Student: The target is a thioesterase from Niveibacterium: MSQAFSGEAAWLLDQVESALGALRAAVAPDCLRLGDAQIQIERSLPRGGDVEHHWTISESGRAGLRVAAYLAERNDPRPAVRISLTYVISDPLSGKPSLLDAERLARLNSLRA

The starting minibinder is: MKTINIFVFDLFLEKDDDEVIDFYLKIVKRGIKKNPKKFGKEYQEIYDQLLKLKEKKEDPVYFDSVFVFEVND

In silico complex, binder last:
Amino acid sequence: MSQAFSGEAAWLLDQVESALGALRAAVAPDCLRLGDAQIQIERSLPRGGDVEHHWTISESGRAGLRVAAYLAERNDPRPAVRISLTYVISDPLSGKPSLLDAERLARLNSLRA
Amino acid sequence: MKTINIFVFDLFLEKDDDEVIDFYLKIVKRGIKKNPKKFGKEYQEIYDQLLKLKEKKEDPVYFDSVFVFEVND
Repeated sequence: MSQAFSGEAAWLLDQVESALGALRAAVAPDCLRLGDAQIQIERSLPRGGDVEHHWTISESGRAGLRVAAYLAERNDPRPAVRISLTYVISDPLSGKPSLLDAERLARLNSLRA
Repeated sequence: MKTINIFVFDLFLEKDDDEVIDFYLKIVKRGIKKNPKKFGKEYQEIYDQLLKLKEKKEDPVYFDSVFVFEVND
């Protein structure tokens, strides 16, 4: 899949997505494929500074899920950037969208809180 | 405040994927709601194609990839 983002959008998405290891593990062996994102920037974040990642699963289903996240500086807990993401579940072998079985959906639901 | 909206429509769907089609319809509807004047035509065309695929239950259709970036203040 080919995408063209501005450097700022790409960097912010990378920051959030780097923190989603537990989410990727829950849907394995399938992959998460970005369906949409909304990035709301209230303050600049330092590229070389300590950035904290906070996320939760805001919706989950067999075909996909949504993540609500924010980024903040370590010394300023106020959200600087708020990000919402919608992911489609994708079969890594075919590249096509797929549906989660009951076990993996339960694993996703255990991550919600 | 600056808002960036990203939508990815690199789709390969089969007629037996109603749940996936429904999920993508929600994504497209959200795009239409957020940017009705700026992207309404493109999103409406994708929406109509998804409904057609779901209604007819035909063999797979590959949608062209559409990557849309929007920057607002």

Tutor: All structures and binding outcomes here are computer predictions, not measurements.

Student: The first variant combines T3D and F12P in the first strand with E19S and R30A in the helix. T3 touches target Q38 and F12 target K96, while E19 and R30 form salt bridges with target R62 and D36. How does it fare?

Tutor: It ranks worse, so the start remains the working design. Both bridges vanish, and D3 and P12 only graze the target. Proline may also disturb the strand, but the causes can't be separated.

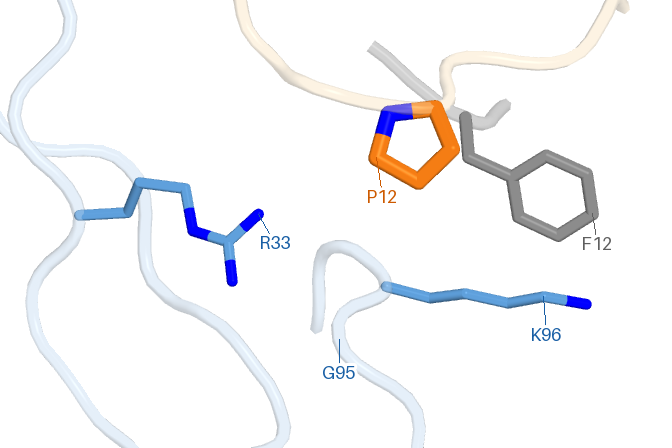
Binder F12P near target R33, G95 and K96, with the old side chain gray, the new orange and the target blue. Each close-up shows one of several predicted models, with close polar atoms joined by dashes; the discussion ignores those that don't recur across predictions.

Student: What about F23S with F67Y? F23, in the helix, rests on target A63, G64, T86 and V88; F67, in the second strand, brushes target Q3.

Tutor: The pair ranks far worse, with no reliable binding pose. Small, polar serine may leave that largely nonpolar patch uncovered, though F67Y could contribute.

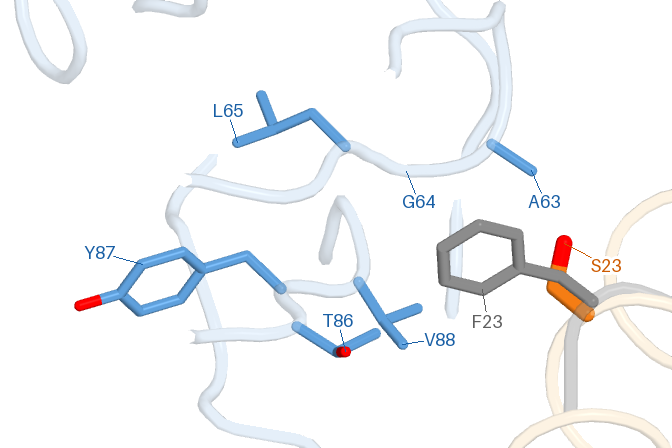
F23S beside target A63, G64, T86 and V88.

Student: And Y24F? This helix tyrosine contacts target V88 and P97.

Tutor: The ranking hardly moves, and Y24 stays. Phenylalanine keeps the V88 contact, suggesting the hydroxyl adds little.

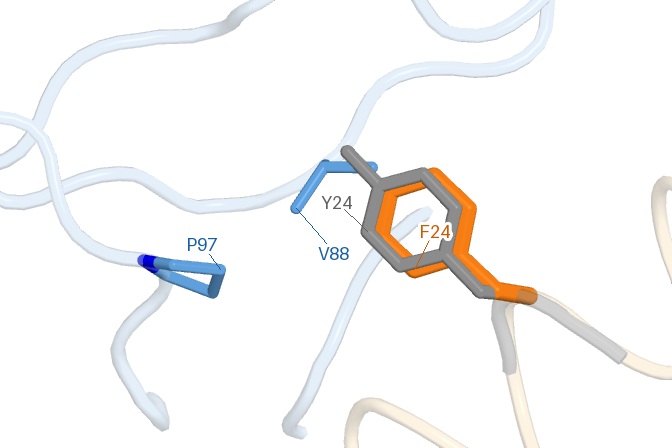
Y24F with target V88 and P97.

Student: Next come loop replacement E14Y and helix replacements V20A, I27V and K34I. On the target, E14 pairs with K96, V20 touches P97 and L99, I27 covers G35, D36 and T86, and K34 skims Q38.

Tutor: That ranks worse. Y14 and I34 find no stable partner, and the shortened A20 and V27 scarcely reach the target. Lost packing and the missing salt bridge probably both count.

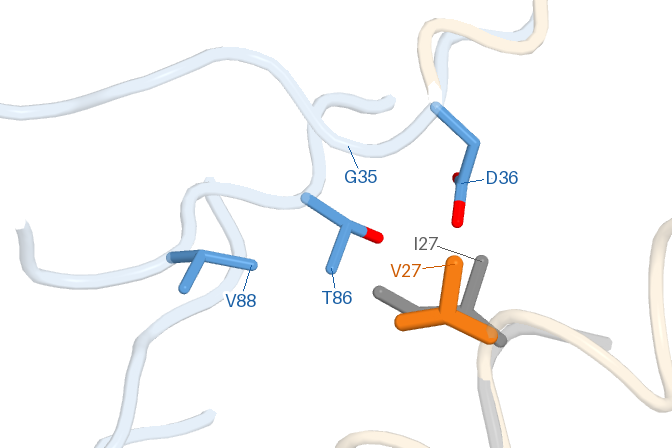
I27V near target G35, D36 and T86.

Student: How about K2L with F23N? K2, in the first strand, bridges to target E8 and lies against target I41; F23 covers the patch around target V88.

Tutor: This variant also ranks worse. L2 keeps its packing and backbone hydrogen bond with I41, but cannot pair with E8. Polar N23 makes only glancing contact. Either loss could be responsible.

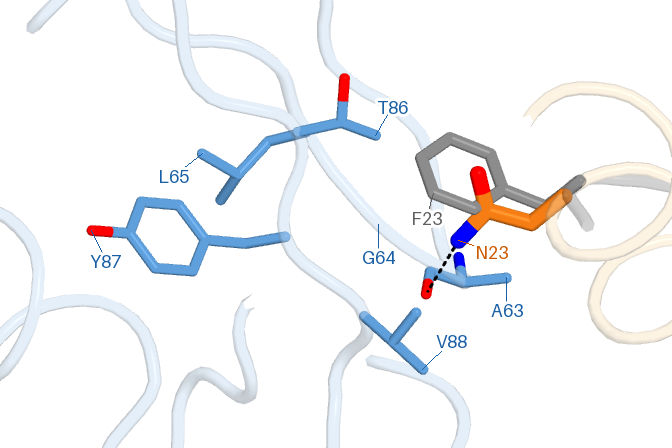
F23N beside target A63, G64, Y87 and V88.

Student: What does F69R do? F69 sits in the second strand, without lasting target contact.

Tutor: It ranks better and gives a new working design. R69 has no lasting contact either. Elsewhere, binder L11 and V20 gain packing on target V88 while F23 loses some of its own, but these shifts don't clearly explain the gain.

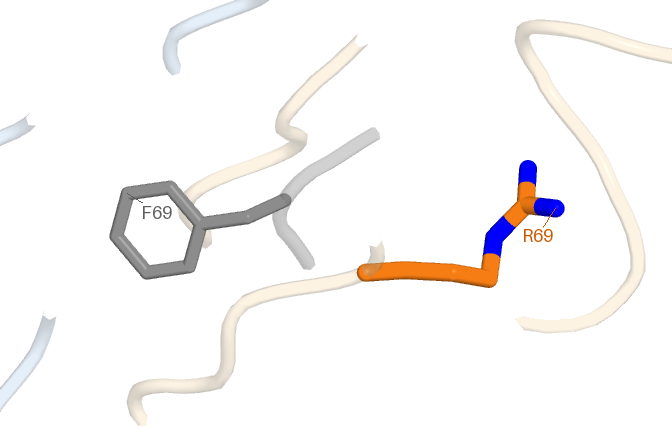
F69R, with the old binder laid onto the new pose and no target residue close enough to draw.

Student: And D17E, in a loop that brushes target P97?

Tutor: It ranks about the same and isn't kept. The longer glutamate settles against P97, without evident benefit.

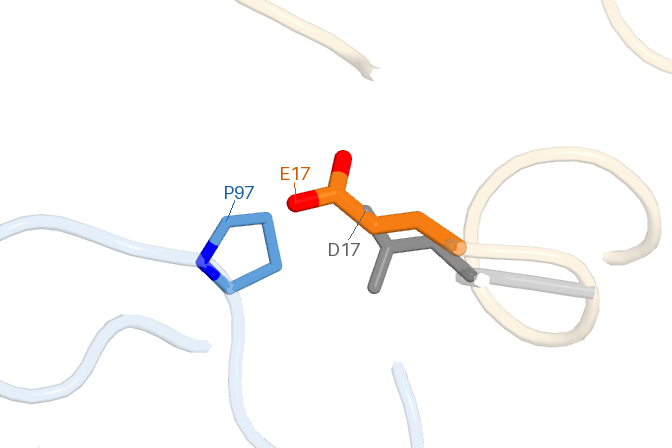
D17E next to target P97.

Student: Then K34R in the helix and D73N at the chain's end? Neither old residue now holds a steady target contact.

Tutor: Together they rank better, and both are carried forward. R34 lies against target Q38, despite the like charge of target R66 nearby, while N73 stays off the interface. Arginine's reach may help, but so might removing D73's charge.

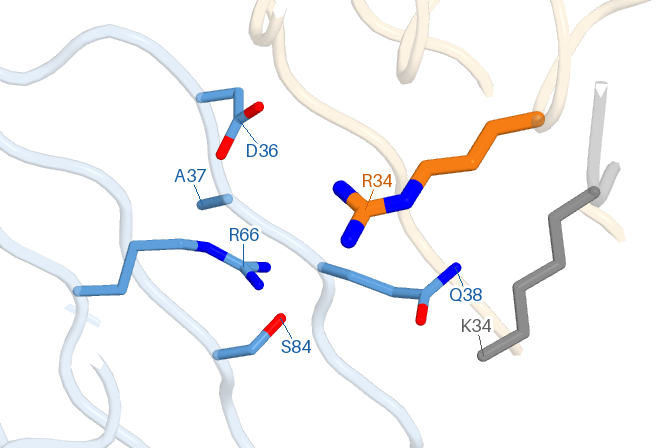
K34R near target D36, Q38 and R66, with the old binder laid onto the new pose.

Student: What of I6E with V20A? I6, in the first strand, packs against target F5 and A37 and bonds to A37's backbone. V20 touches target P97 and L99.

Tutor: The result ranks far worse, and no dependable pose emerges. An earlier variant with V20A still had one, so I suspect I6E, which puts charge into a hydrophobic site.

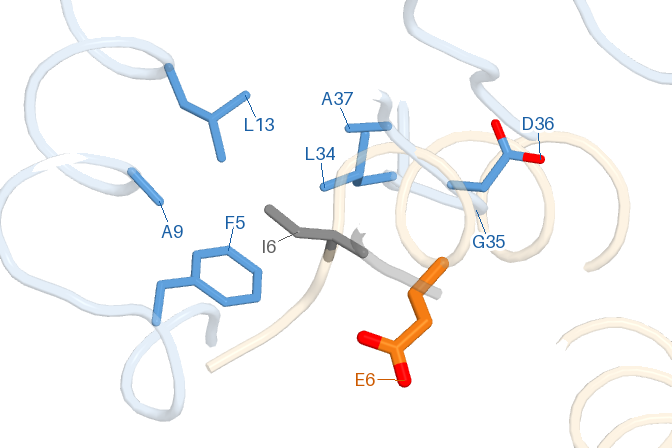
I6E near target F5, L13, L34 and A37, with the variant laid onto the earlier design's pose.

Student: Suppose it's I6V with I27L. I6 touches target F5 and A37, and I27 target G35 and T86.

Tutor: That combination ranks worse. V6 keeps the backbone bond but no longer packs against A37, and L27 loses T86. Both remain hydrophobic, so size and branching seem to matter too.

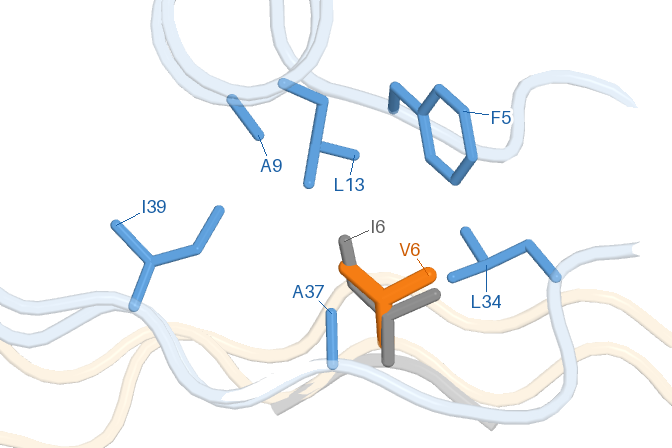
I6V near target F5, A37 and I39.

Student: How do M1F and N5Q do in the first strand? M1 rests on target E42, and N5 hydrogen-bonds to target Q38.

Tutor: They rank far worse. F1 adds contact with target Q40, but Q5 loses the hydrogen bond, perhaps because it is too long. The contacts don't fully explain so large a drop.

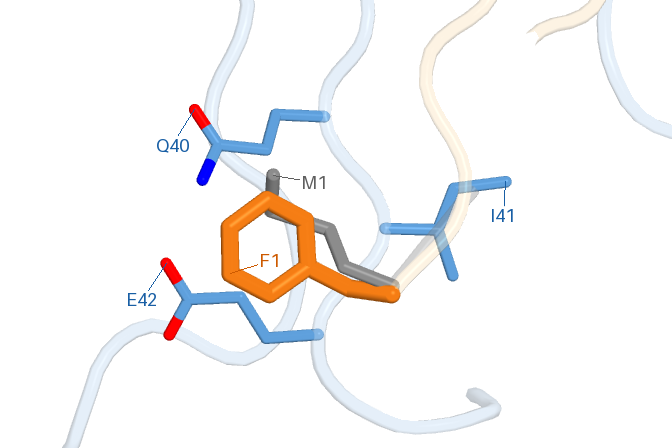
M1F beside target Q40, I41 and E42.

Student: And R30K alone? R30 bridges to target D36, hydrogen-bonds to target T86 and lies against target R66.

Tutor: Lysine ranks worse. It gives up those contacts and pairs with target E59, while binder N5 loses its bond to target Q38. Positive charge alone seems insufficient; arginine's branched tip can serve several partners at once.

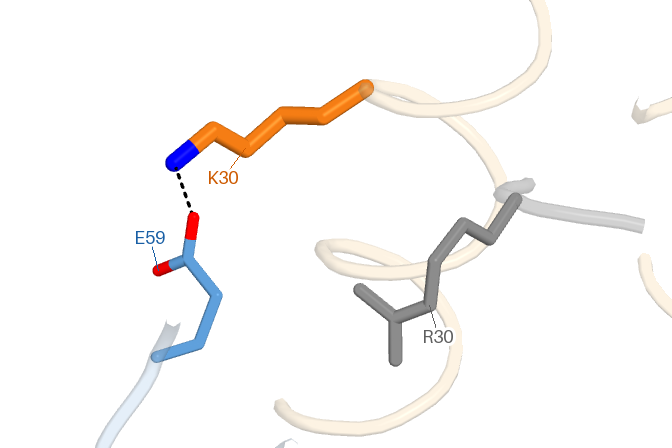
R30K with target E59, the old binder laid onto the new pose.

Student: What about V8I with V28A? V8, in the first strand, touches target L34 and bonds to target G35's backbone. V28, in the helix, has no regular partner on the target.

Tutor: This ranks better, so both join the working design. I8 keeps the same contacts, and A28 gains none. Isoleucine may fill the space beside L34 more snugly, though neither replacement is tested alone.

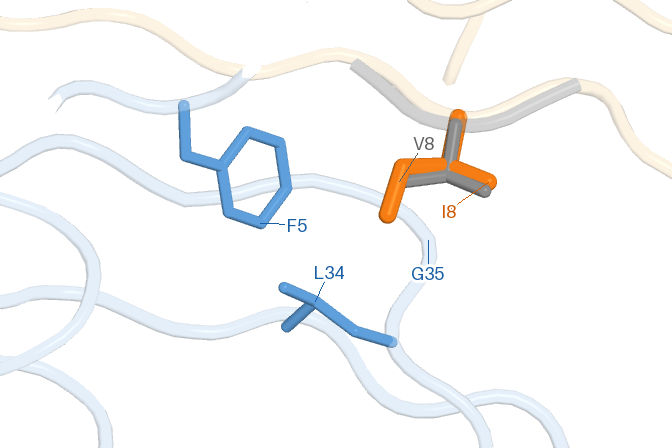
V8I near target F5, L34 and G35.

Student: Now take T3I, N5L, I27L and V66R. T3 and N5 contact target Q38, I27 covers target G35, D36 and T86, and V66, in the second strand, touches target S2.

Tutor: The set ranks far worse. I3 still meets Q38, but leucine's side chain at position 5 cannot hydrogen-bond. L27 loses G35, R66 of the binder loses S2, and binder R30's salt bridge breaks. Both variants replacing N5 drop sharply, which hints at its importance without isolating it.

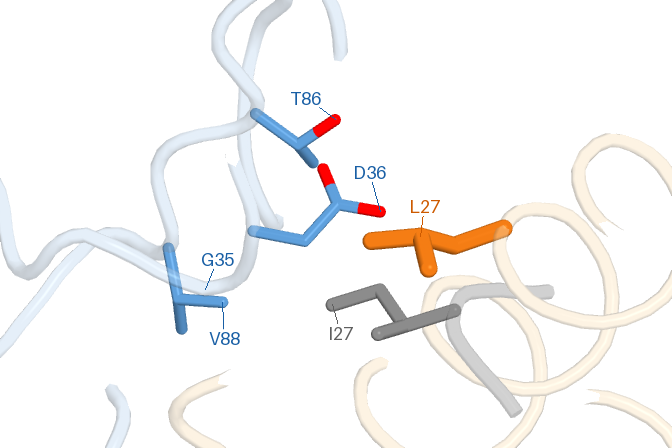
I27L beside target G35, D36 and T86.

Student: And F12Y, F23V, E58I and F63I? F12 touches target K96, and F23 target A63, G64, T86 and V88. Loop residue E58 and second-strand F63 have no persistent target contacts.

Tutor: This variant ranks better and becomes the working design. Yet Y12 only skims K96, V23 packs against just A63, and neither isoleucine engages the target, so contacts don't explain it. Position 23 evidently needs no ring; unlike serine or asparagine, valine keeps it nonpolar.

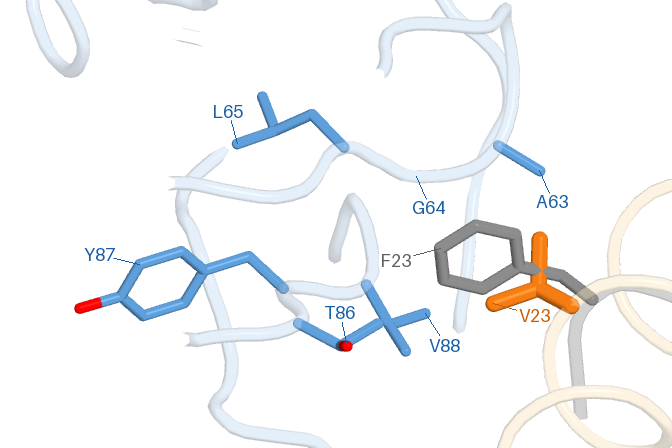
F23V near target A63, G64, T86 and V88.

Student: Does V68I change anything? V68, in the second strand, rests on target F5.

Tutor: The ranking is essentially level, and V68 stays. Isoleucine also reaches target Q3, apparently to little effect.

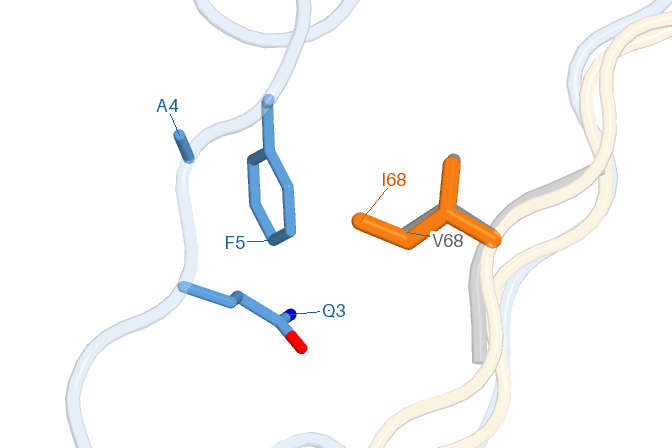
V68I with target Q3, A4 and F5.

Student: Consider I4V, Y24D, R30K and E70Q. First-strand I4 touches target A9 and bonds to target I39's backbone. Y24 rests on target V88, R30 holds target D36 and T86, and second-strand E70 has no steady contact.

Tutor: It ranks far worse, leaving no trustworthy pose. R30K already hurt alone, and a charged aspartate facing hydrophobic V88 plausibly adds to the damage.

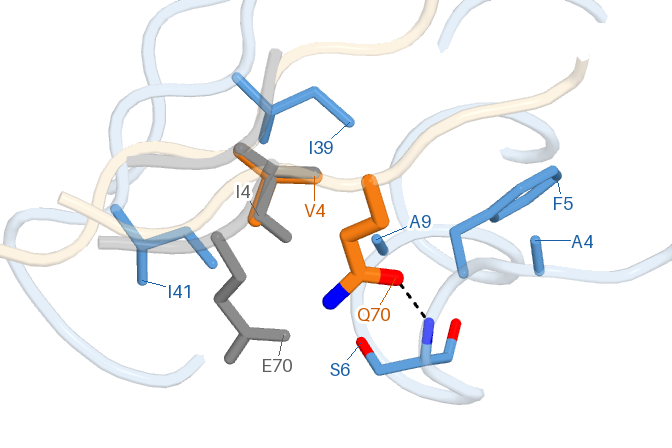
I4V and E70Q near target F5, S6, A9 and I39.

Student: What about I4T, at that position beside target A9 and I39?

Tutor: It ranks about equally and isn't adopted. T4 keeps the backbone bond and packs against both residues, probably because threonine branches much as isoleucine does.

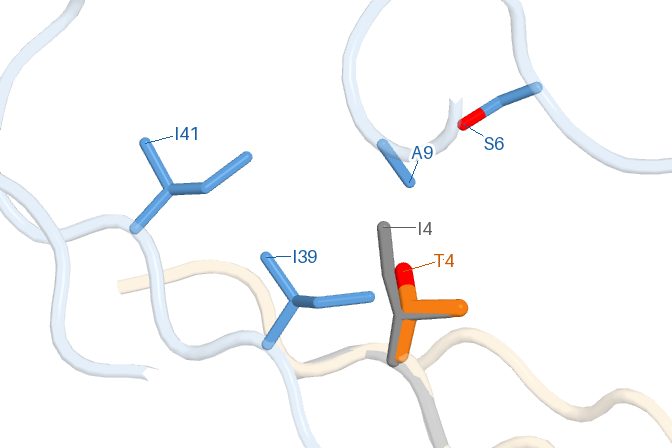
I4T beside target S6, A9, I39 and I41.

Student: Which design is best overall?

Tutor: The one carrying V8I, F12Y, F23V, V28A, K34R, E58I, F63I, F69R and D73N. It ranks far better than the start, with a confidently predicted interface.

Its sequence is: MKTINIFIFDLYLEKDDDEVIDVYLKIAKRGIKRNPKKFGKEYQEIYDQLLKLKEKKIDPVYIDSVFVREVNN

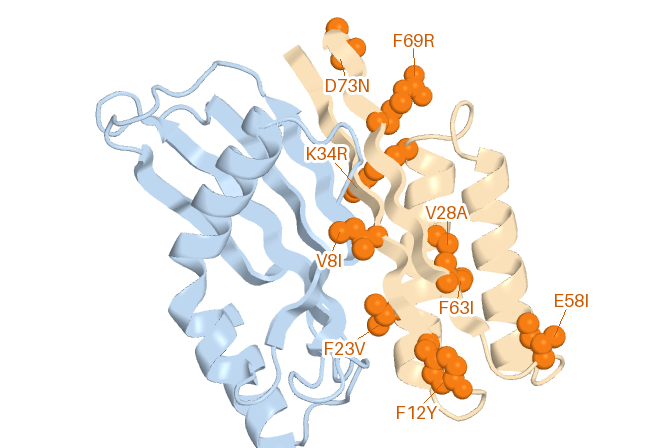
The final complex, target pale blue and binder pale orange, with side chains that differ from the start as orange spheres.

Student: So what does this target want from a binder?

Tutor: The predictions favor a strand whose positions 2, 4, 6 and 8 make backbone bonds to target I41, I39, A37 and G35. The best design has isoleucine at 6 and 8 against target F5 and L34, N5 bonding to target Q38, and K2 and D10 pairing with target E8 and R33. Position 4 tolerates threonine.

Along the helix, they favor nonpolar side chains at 20 and 23, an aromatic at 24 against target V88, and isoleucine at 27. E19 pairs with target R62, and arginines at 30 and 34 with target D36.

They disfavor lysine at 30 and, less certainly because these replacements come in groups, charge at 6 or 24, small polar residues at 23, and replacing N5 or I27.